Client: An aromatic side chain, a phenylalanine in a loop, stands out at this site. The target is a cysteine-rich CPCC domain-containing protein from Bacillaceae.

Target sequence: MLKDVCDCEFTNSFKLEADFVADPIWCNICGWNLDIDDFPLTDNLKDELYQWTKQYKKIPINEHNEIGQNLTGKVQEELGTEYRIILIPDK

Starting 68-residue minibinder: LSKEQREEIMIVLIILYVMLQMQYDRLKNSGNMTKGKRKQMRIIERDMRRVVDYMQEIIAEAIADANQ

Co-folded model of the target and the binder:
């Protein structure tokens, strides 16, 4: 169980969402932005997530969402089945 | 980025900066300082710095294009 990633008492539900500056992971309970470095993800996946944020509004929306869906799957896999990770797509 | 896209992004970044300042102030004024509040305030400060950095990148690109 992840500790100290969010102020919510018992959160295991997170969303991936890009904007211009924030780390792309958010609490699905309180909506607060979280620090990706608090998550036990590989350095390679963290780099992909940061690059995905840098691509925000610089590539076609459908392409960005498709990459985001792939990364959501990788985050889900690295965190395990006790966590729920969803994509919030750009529209 | 086109000139129009740079202008649009700059406007969004200005609004985002103001929103981050407001969120920071709400936390600062919201009662006793907790570990969770301190962490959120540090994340907001990080994001405010990132907004300024991105604005500077857009300005540098605009200057480079003008000197082309």
């Amino acid at each position: 169980m992840l500790k100290d990633v969010c102020d919510c008492e018992f959160t295991n539900s997170f969303k991936l969402e890009a904007d211009f500056v924030a780390d792309p992971i958010w609490c699905n309970i309180c909506g607060w932005n979280l620090d990706i470095d608090d998550f036990p993800l590989t350095d390679n996946l963290k780099d992909e997530l940061y690059q995905w944020t840098k691509q925000y509004k610089k590539i076609p929306i459908n392409e960005h969402n498709e990459i985001g869906q792939n990364l959501t799957g990788k985050v889900q896999e690295e965190l395990g089945t006790e966590y729920r990770i969803i994509l919030i797509p750009d529209k | 980025l086109s000139k129009e896209q740079r202008e649009e992004i700059m406007i969004v970044l200005i609004i985002l900066y103001v929103m981050l300042q407001m969120q920071y102030d709400r936390l600062k004024n919201s009662g006793n300082m907790t570990k969770g509040k301190r962490k959120q305030m540090r994340i907001i400060e990080r994001d405010m710095r990132r907004v300024v950095d991105y604005m500077q990148e857009i300005i540098a690109e605009a200057i480079a294009d003008a000197n082309q």

How do they meet?

Consultant: Every structure and outcome here is computed, and none is measured. That phenylalanine is the target's F20, contacted by I9, V12 and L13 of the binder's first helix and Y54 of its second. The second helix also reaches target V21, W32 and several aspartates. Each round alters the parent, the best design so far.

Client: Is the binder's K39R variant stronger or weaker than the parent?

Consultant: Neither; predicted binding is equivalent, so K39 stays. Both side chains hydrogen-bond from the second helix to the target's D4 backbone. Arginine trades a salt bridge with D38 for packing against D4, V5 and C6, while binder L13 loses contact with F20.

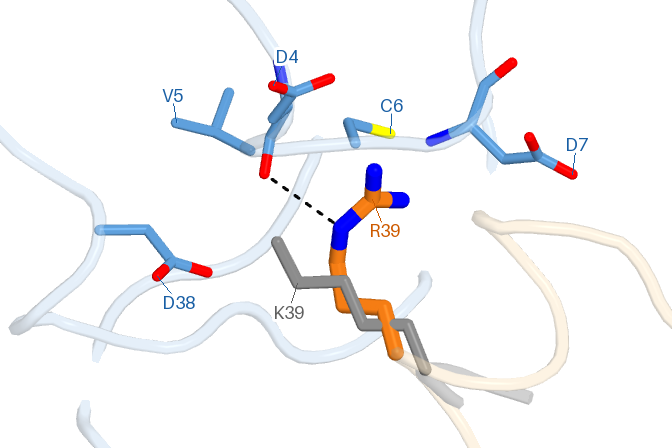
K39R near target D4, V5, C6 and D38, with the old side chain gray, the new one orange and target residues blue. Throughout, dashed lines are the polar contacts of just the one model drawn; the text counts only contacts that most of the models share.

Client: Could R46Q weaken the interaction?

Consultant: Yes, the prediction is far weaker, so R46 stays. This second-helix arginine forms a salt bridge with target D23 and a hydrogen bond to N33. With glutamine, the binder cannot be placed reliably, which suggests the charge matters.

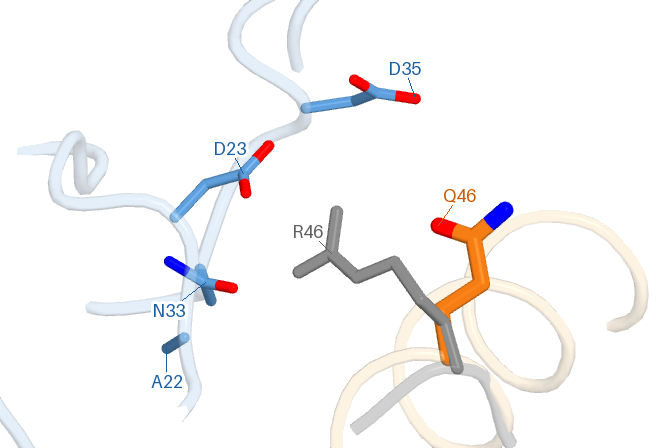
R46Q laid onto the earlier design's pose, near target D23, N33 and D35.

Client: How does binding shift, if at all, with V51A plus I58L?

Consultant: It shifts upward in the prediction, and both mutations enter the parent. In the second helix, V51 rests against target V21, which alanine only grazes. Neither residue at 58 makes lasting target contact. A smaller side chain may ease the fit around V21, but neither mutation can be credited alone.

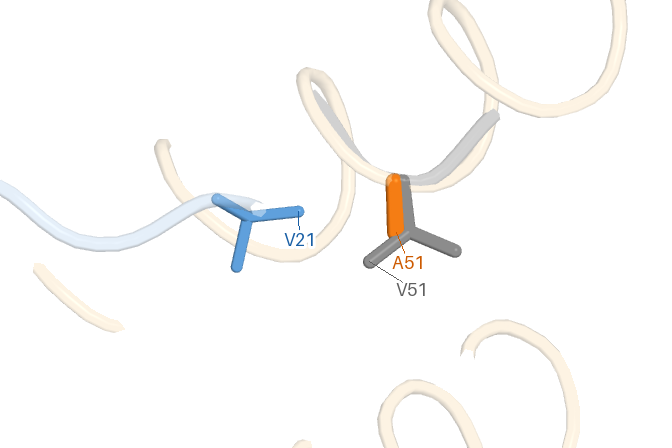
V51A beside target V21.

Client: Does Q5R hurt binding?

Consultant: No, predicted binding is essentially unchanged, and Q5 stays. This first-helix glutamine has no stable target contact. Arginine lies against target K57 and hydrogen-bonds to its backbone, but the neighboring positive charges may cancel that gain.

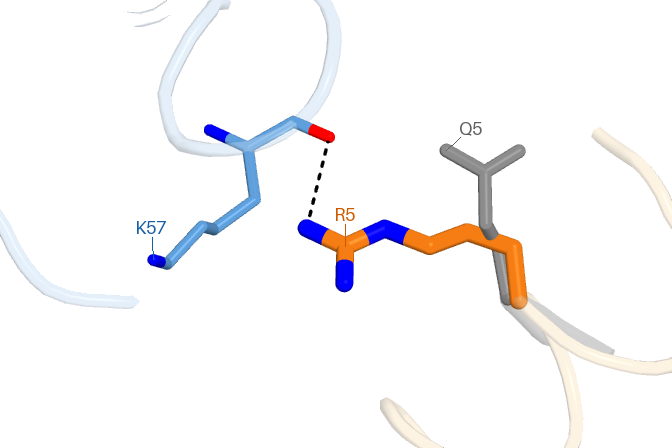
Q5R beside target K57.

Client: Evaluate Q40W with R46Y: better, worse or equivalent?

Consultant: A far worse binder by prediction, so neither is kept. In the parent, second-helix Q40 leans on target W32, while R46 pairs with D23 and D35 and hydrogen-bonds to N33. The variant has no dependable placement. Losing arginine could explain that, as with R46Q, though the bulky tryptophan may contribute.

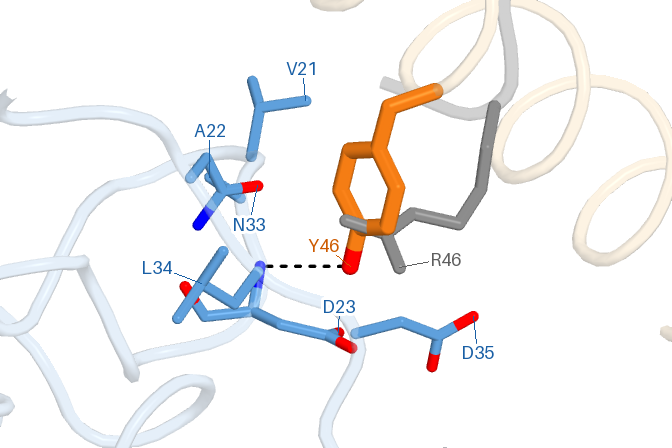
R46Y near target D23, N33 and D35.

Client: Describe the predicted consequence of V12P.

Consultant: Improvement. P12 joins the parent, contacting target F20 as valine does. Elsewhere, binder L16 moves from target V21 to F20, binder T34 gains a hydrogen bond to D7, and binder L27 leaves W32. Proline often bends a helix and may reseat the first helix here, though that is an inference.

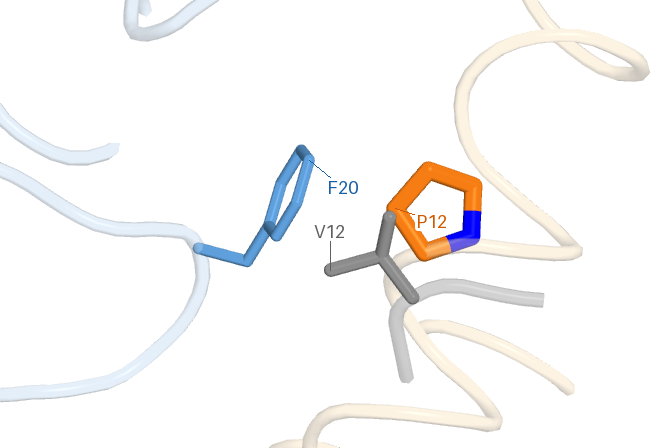
V12P beside target F20.

Client: Which describes L13Y, stronger or weaker than the parent?

Consultant: Far weaker, as modelled, so L13 stays. Leucine sits against target F20, and tyrosine touches both F20 and V21. Binder I9 and L16 lose F20, and T34 loses D7, although L16 and Y54 gain V21 and Q40 bonds to the N33 backbone. The larger ring probably disrupts the hydrophobic cluster around F20.

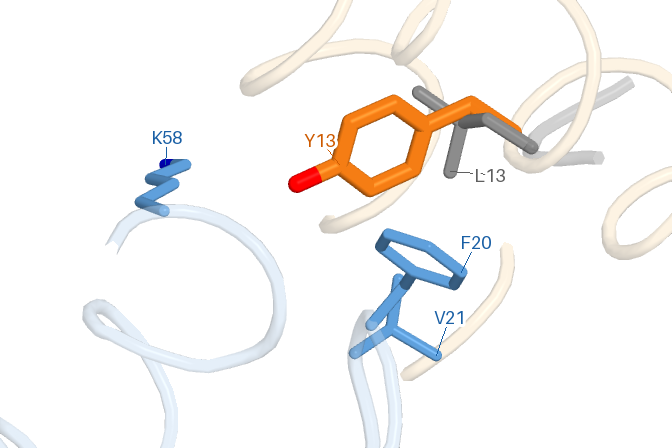
L13Y near target F20, V21 and K58.

Client: Could D47N weaken the interaction?

Consultant: Unlikely; it is predicted to strengthen it, and N47 joins the parent. This second-helix position keeps its packing against target V21 and A22 and adds a hydrogen bond to N33, while binder T34 loses its bond to D7. The amide can donate a hydrogen bond and removes a negative charge facing an acidic target; either could help.

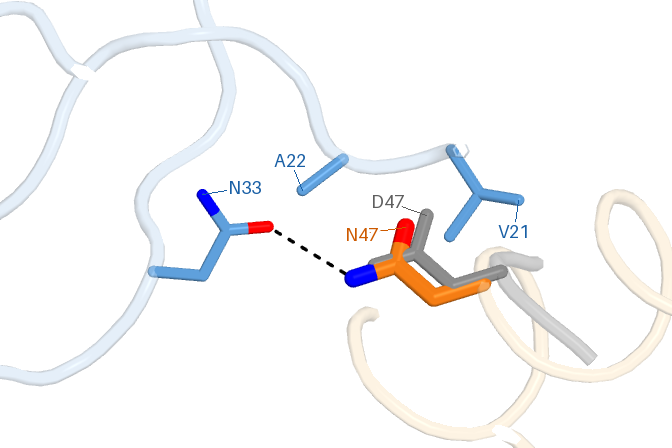
D47N near target V21, A22 and N33.

Client: Does binding shift with R46A?

Consultant: It shifts downward in the prediction, so R46 remains. Arginine's salt bridges to target D23 and D35 vanish, and alanine finds no lasting partner. These aspartates appear to need a long, positive side chain.

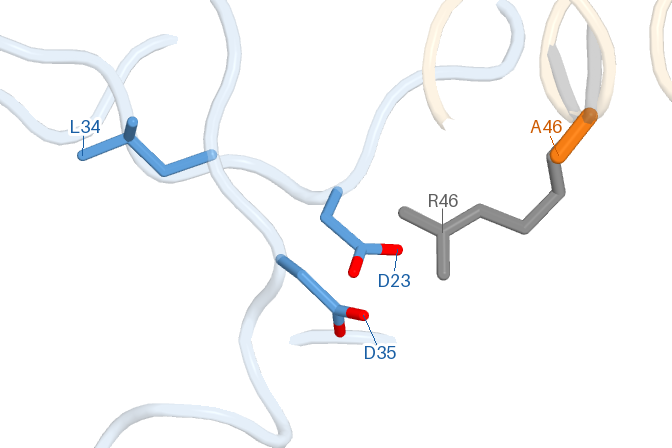
R46A near target D23, L34 and D35.

Client: Does Q40S hurt binding?

Consultant: No, computed binding is about the same, and Q40 stays. Serine only brushes target W32, where glutamine makes fuller contact. Binder Q23 now settles against that ring, perhaps compensating.

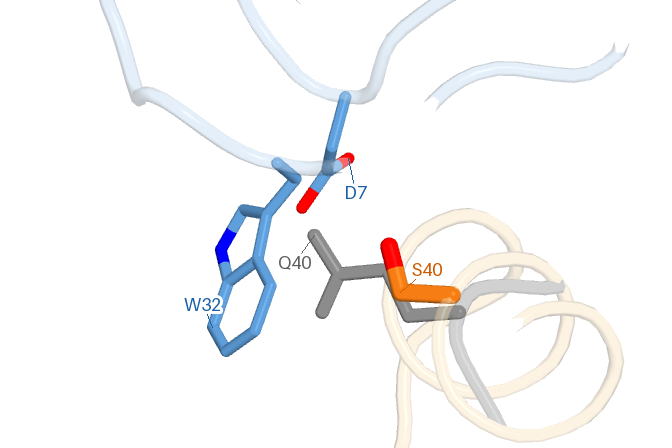
Q40S near target D7 and W32.

Client: Is N47E better, worse or equivalent?

Consultant: A worse binder by prediction, so N47 stays. Glutamate still contacts target V21 and A22 but lacks the hydrogen bond to N33. Both acidic residues thus trail asparagine here, consistent with a preference for a neutral hydrogen-bond donor.

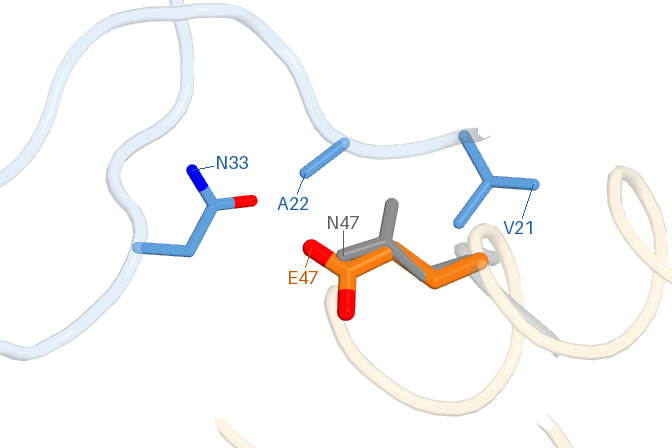
N47E near target V21, A22 and N33.

Client: What follows from Q40L with R50L?

Consultant: Decline, predicted to be large, and neither is kept. Binder Q40 contacts target W32, while second-helix R50 lies against V21, hydrogen-bonds to its backbone and pairs with D23. The variant yields no trustworthy arrangement. Leucine cannot make those polar bonds, and position 40 tolerates serine, so R50L is the likelier cause, though this round does not isolate it.

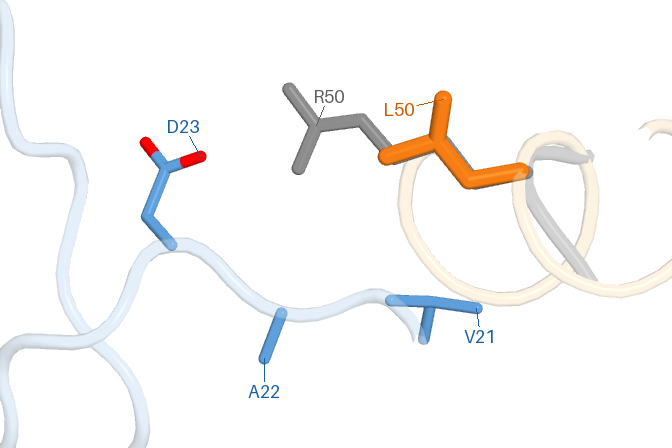
R50L laid onto the earlier design's pose, near target V21, A22 and D23.

Client: Is G36H with N47Y stronger or weaker than the parent?

Consultant: Predicted to be far weaker, so the parent stands. Second-helix G36 just skims target D7, and N47 fits against V21, A22 and N33. The variant's position on the target is uncertain. Either ring might crowd the interface, and their effects cannot be separated.

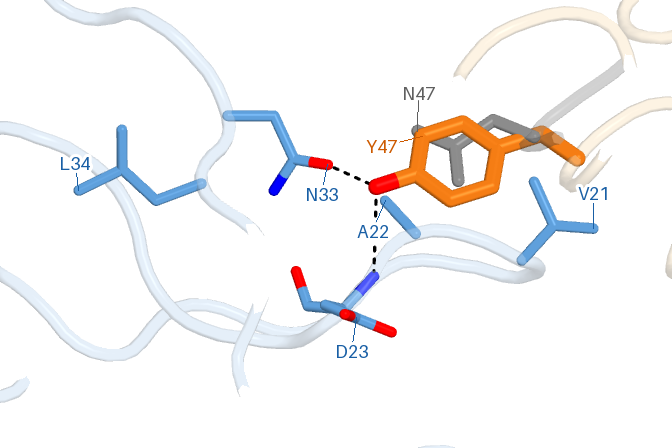
N47Y near target V21, A22, D23 and N33.

Client: Could Q23K weaken the interaction?

Consultant: Unlikely; binding is expected to stay similar, and Q23 remains. This first-helix glutamine hardly reaches target W32, and lysine makes no persistent contact, so there seems little to lose.

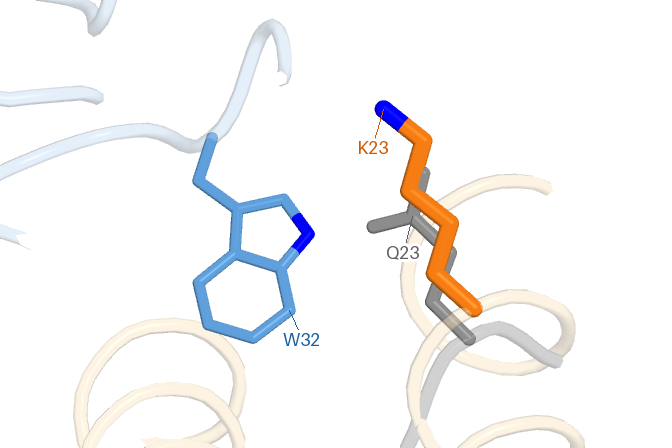
Q23K near target W32.

Client: How does binding shift with E8R plus D53E?

Consultant: It doesn't shift appreciably in the prediction, and neither is carried forward. Binder positions 8 and 53, in the first and second helices respectively, have no consistent target contact before or after.

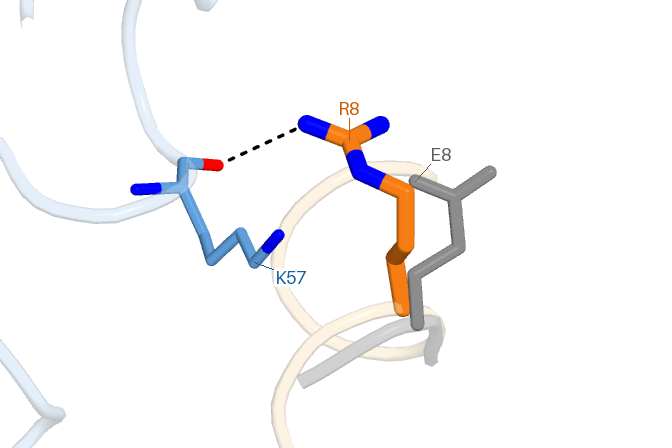
E8R near target K57.

Client: Does Y54F hurt binding?

Consultant: No, modelled binding is essentially unchanged, and Y54 stays. Either ring rests against target F20 and K58, suggesting the hydroxyl adds little.

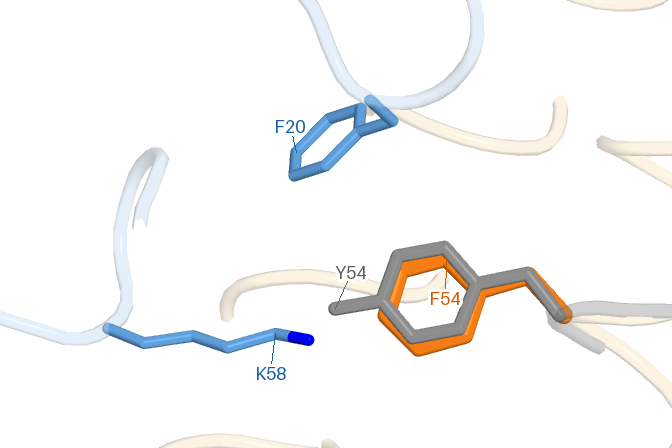
Y54F near target F20 and K58.

Client: Which design comes out best overall?

Consultant: The one carrying V12P, D47N, V51A and I58L. It is predicted to bind far better than the start, with a confidently modelled interface.

Final sequence: LSKEQREEIMIPLIILYVMLQMQYDRLKNSGNMTKGKRKQMRIIERNMRRAVDYMQELIAEAIADANQ

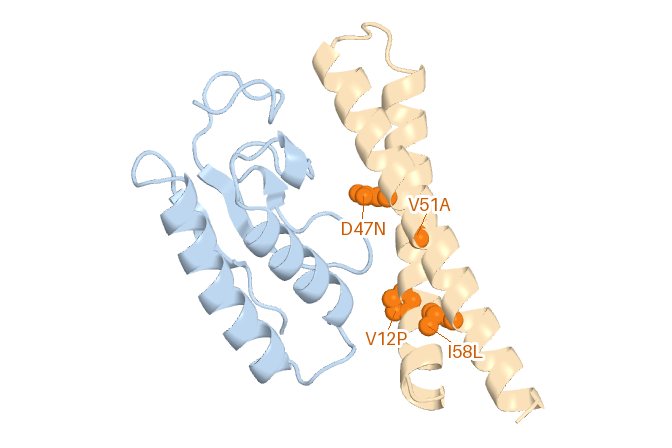
The whole final complex, with the target pale blue, the binder pale orange and side chains that differ from the start as orange spheres.

Client: What does this target want from a binder?

Consultant: The predictions favor a hydrophobic cluster around target F20, built from binder I9, P12, L13, L16 and an aromatic ring at 54. Binder L27, Q40 and I44 cover target W32, with serine tolerated at 40, and I43 lies against N33 and L34.

They also favor arginine at binder positions 46 and 50, both pairing with target D23 and R46 also with D35, although the evidence for R50 comes from a double mutation. Position 47 does best with asparagine, bonded to target N33, while 39 accepts lysine or arginine. A51 and L58 are supported only as a pair.

They argue against removing either interface arginine, putting tyrosine at 13, placing an acid at 47, or enlarging 36 and 47 together.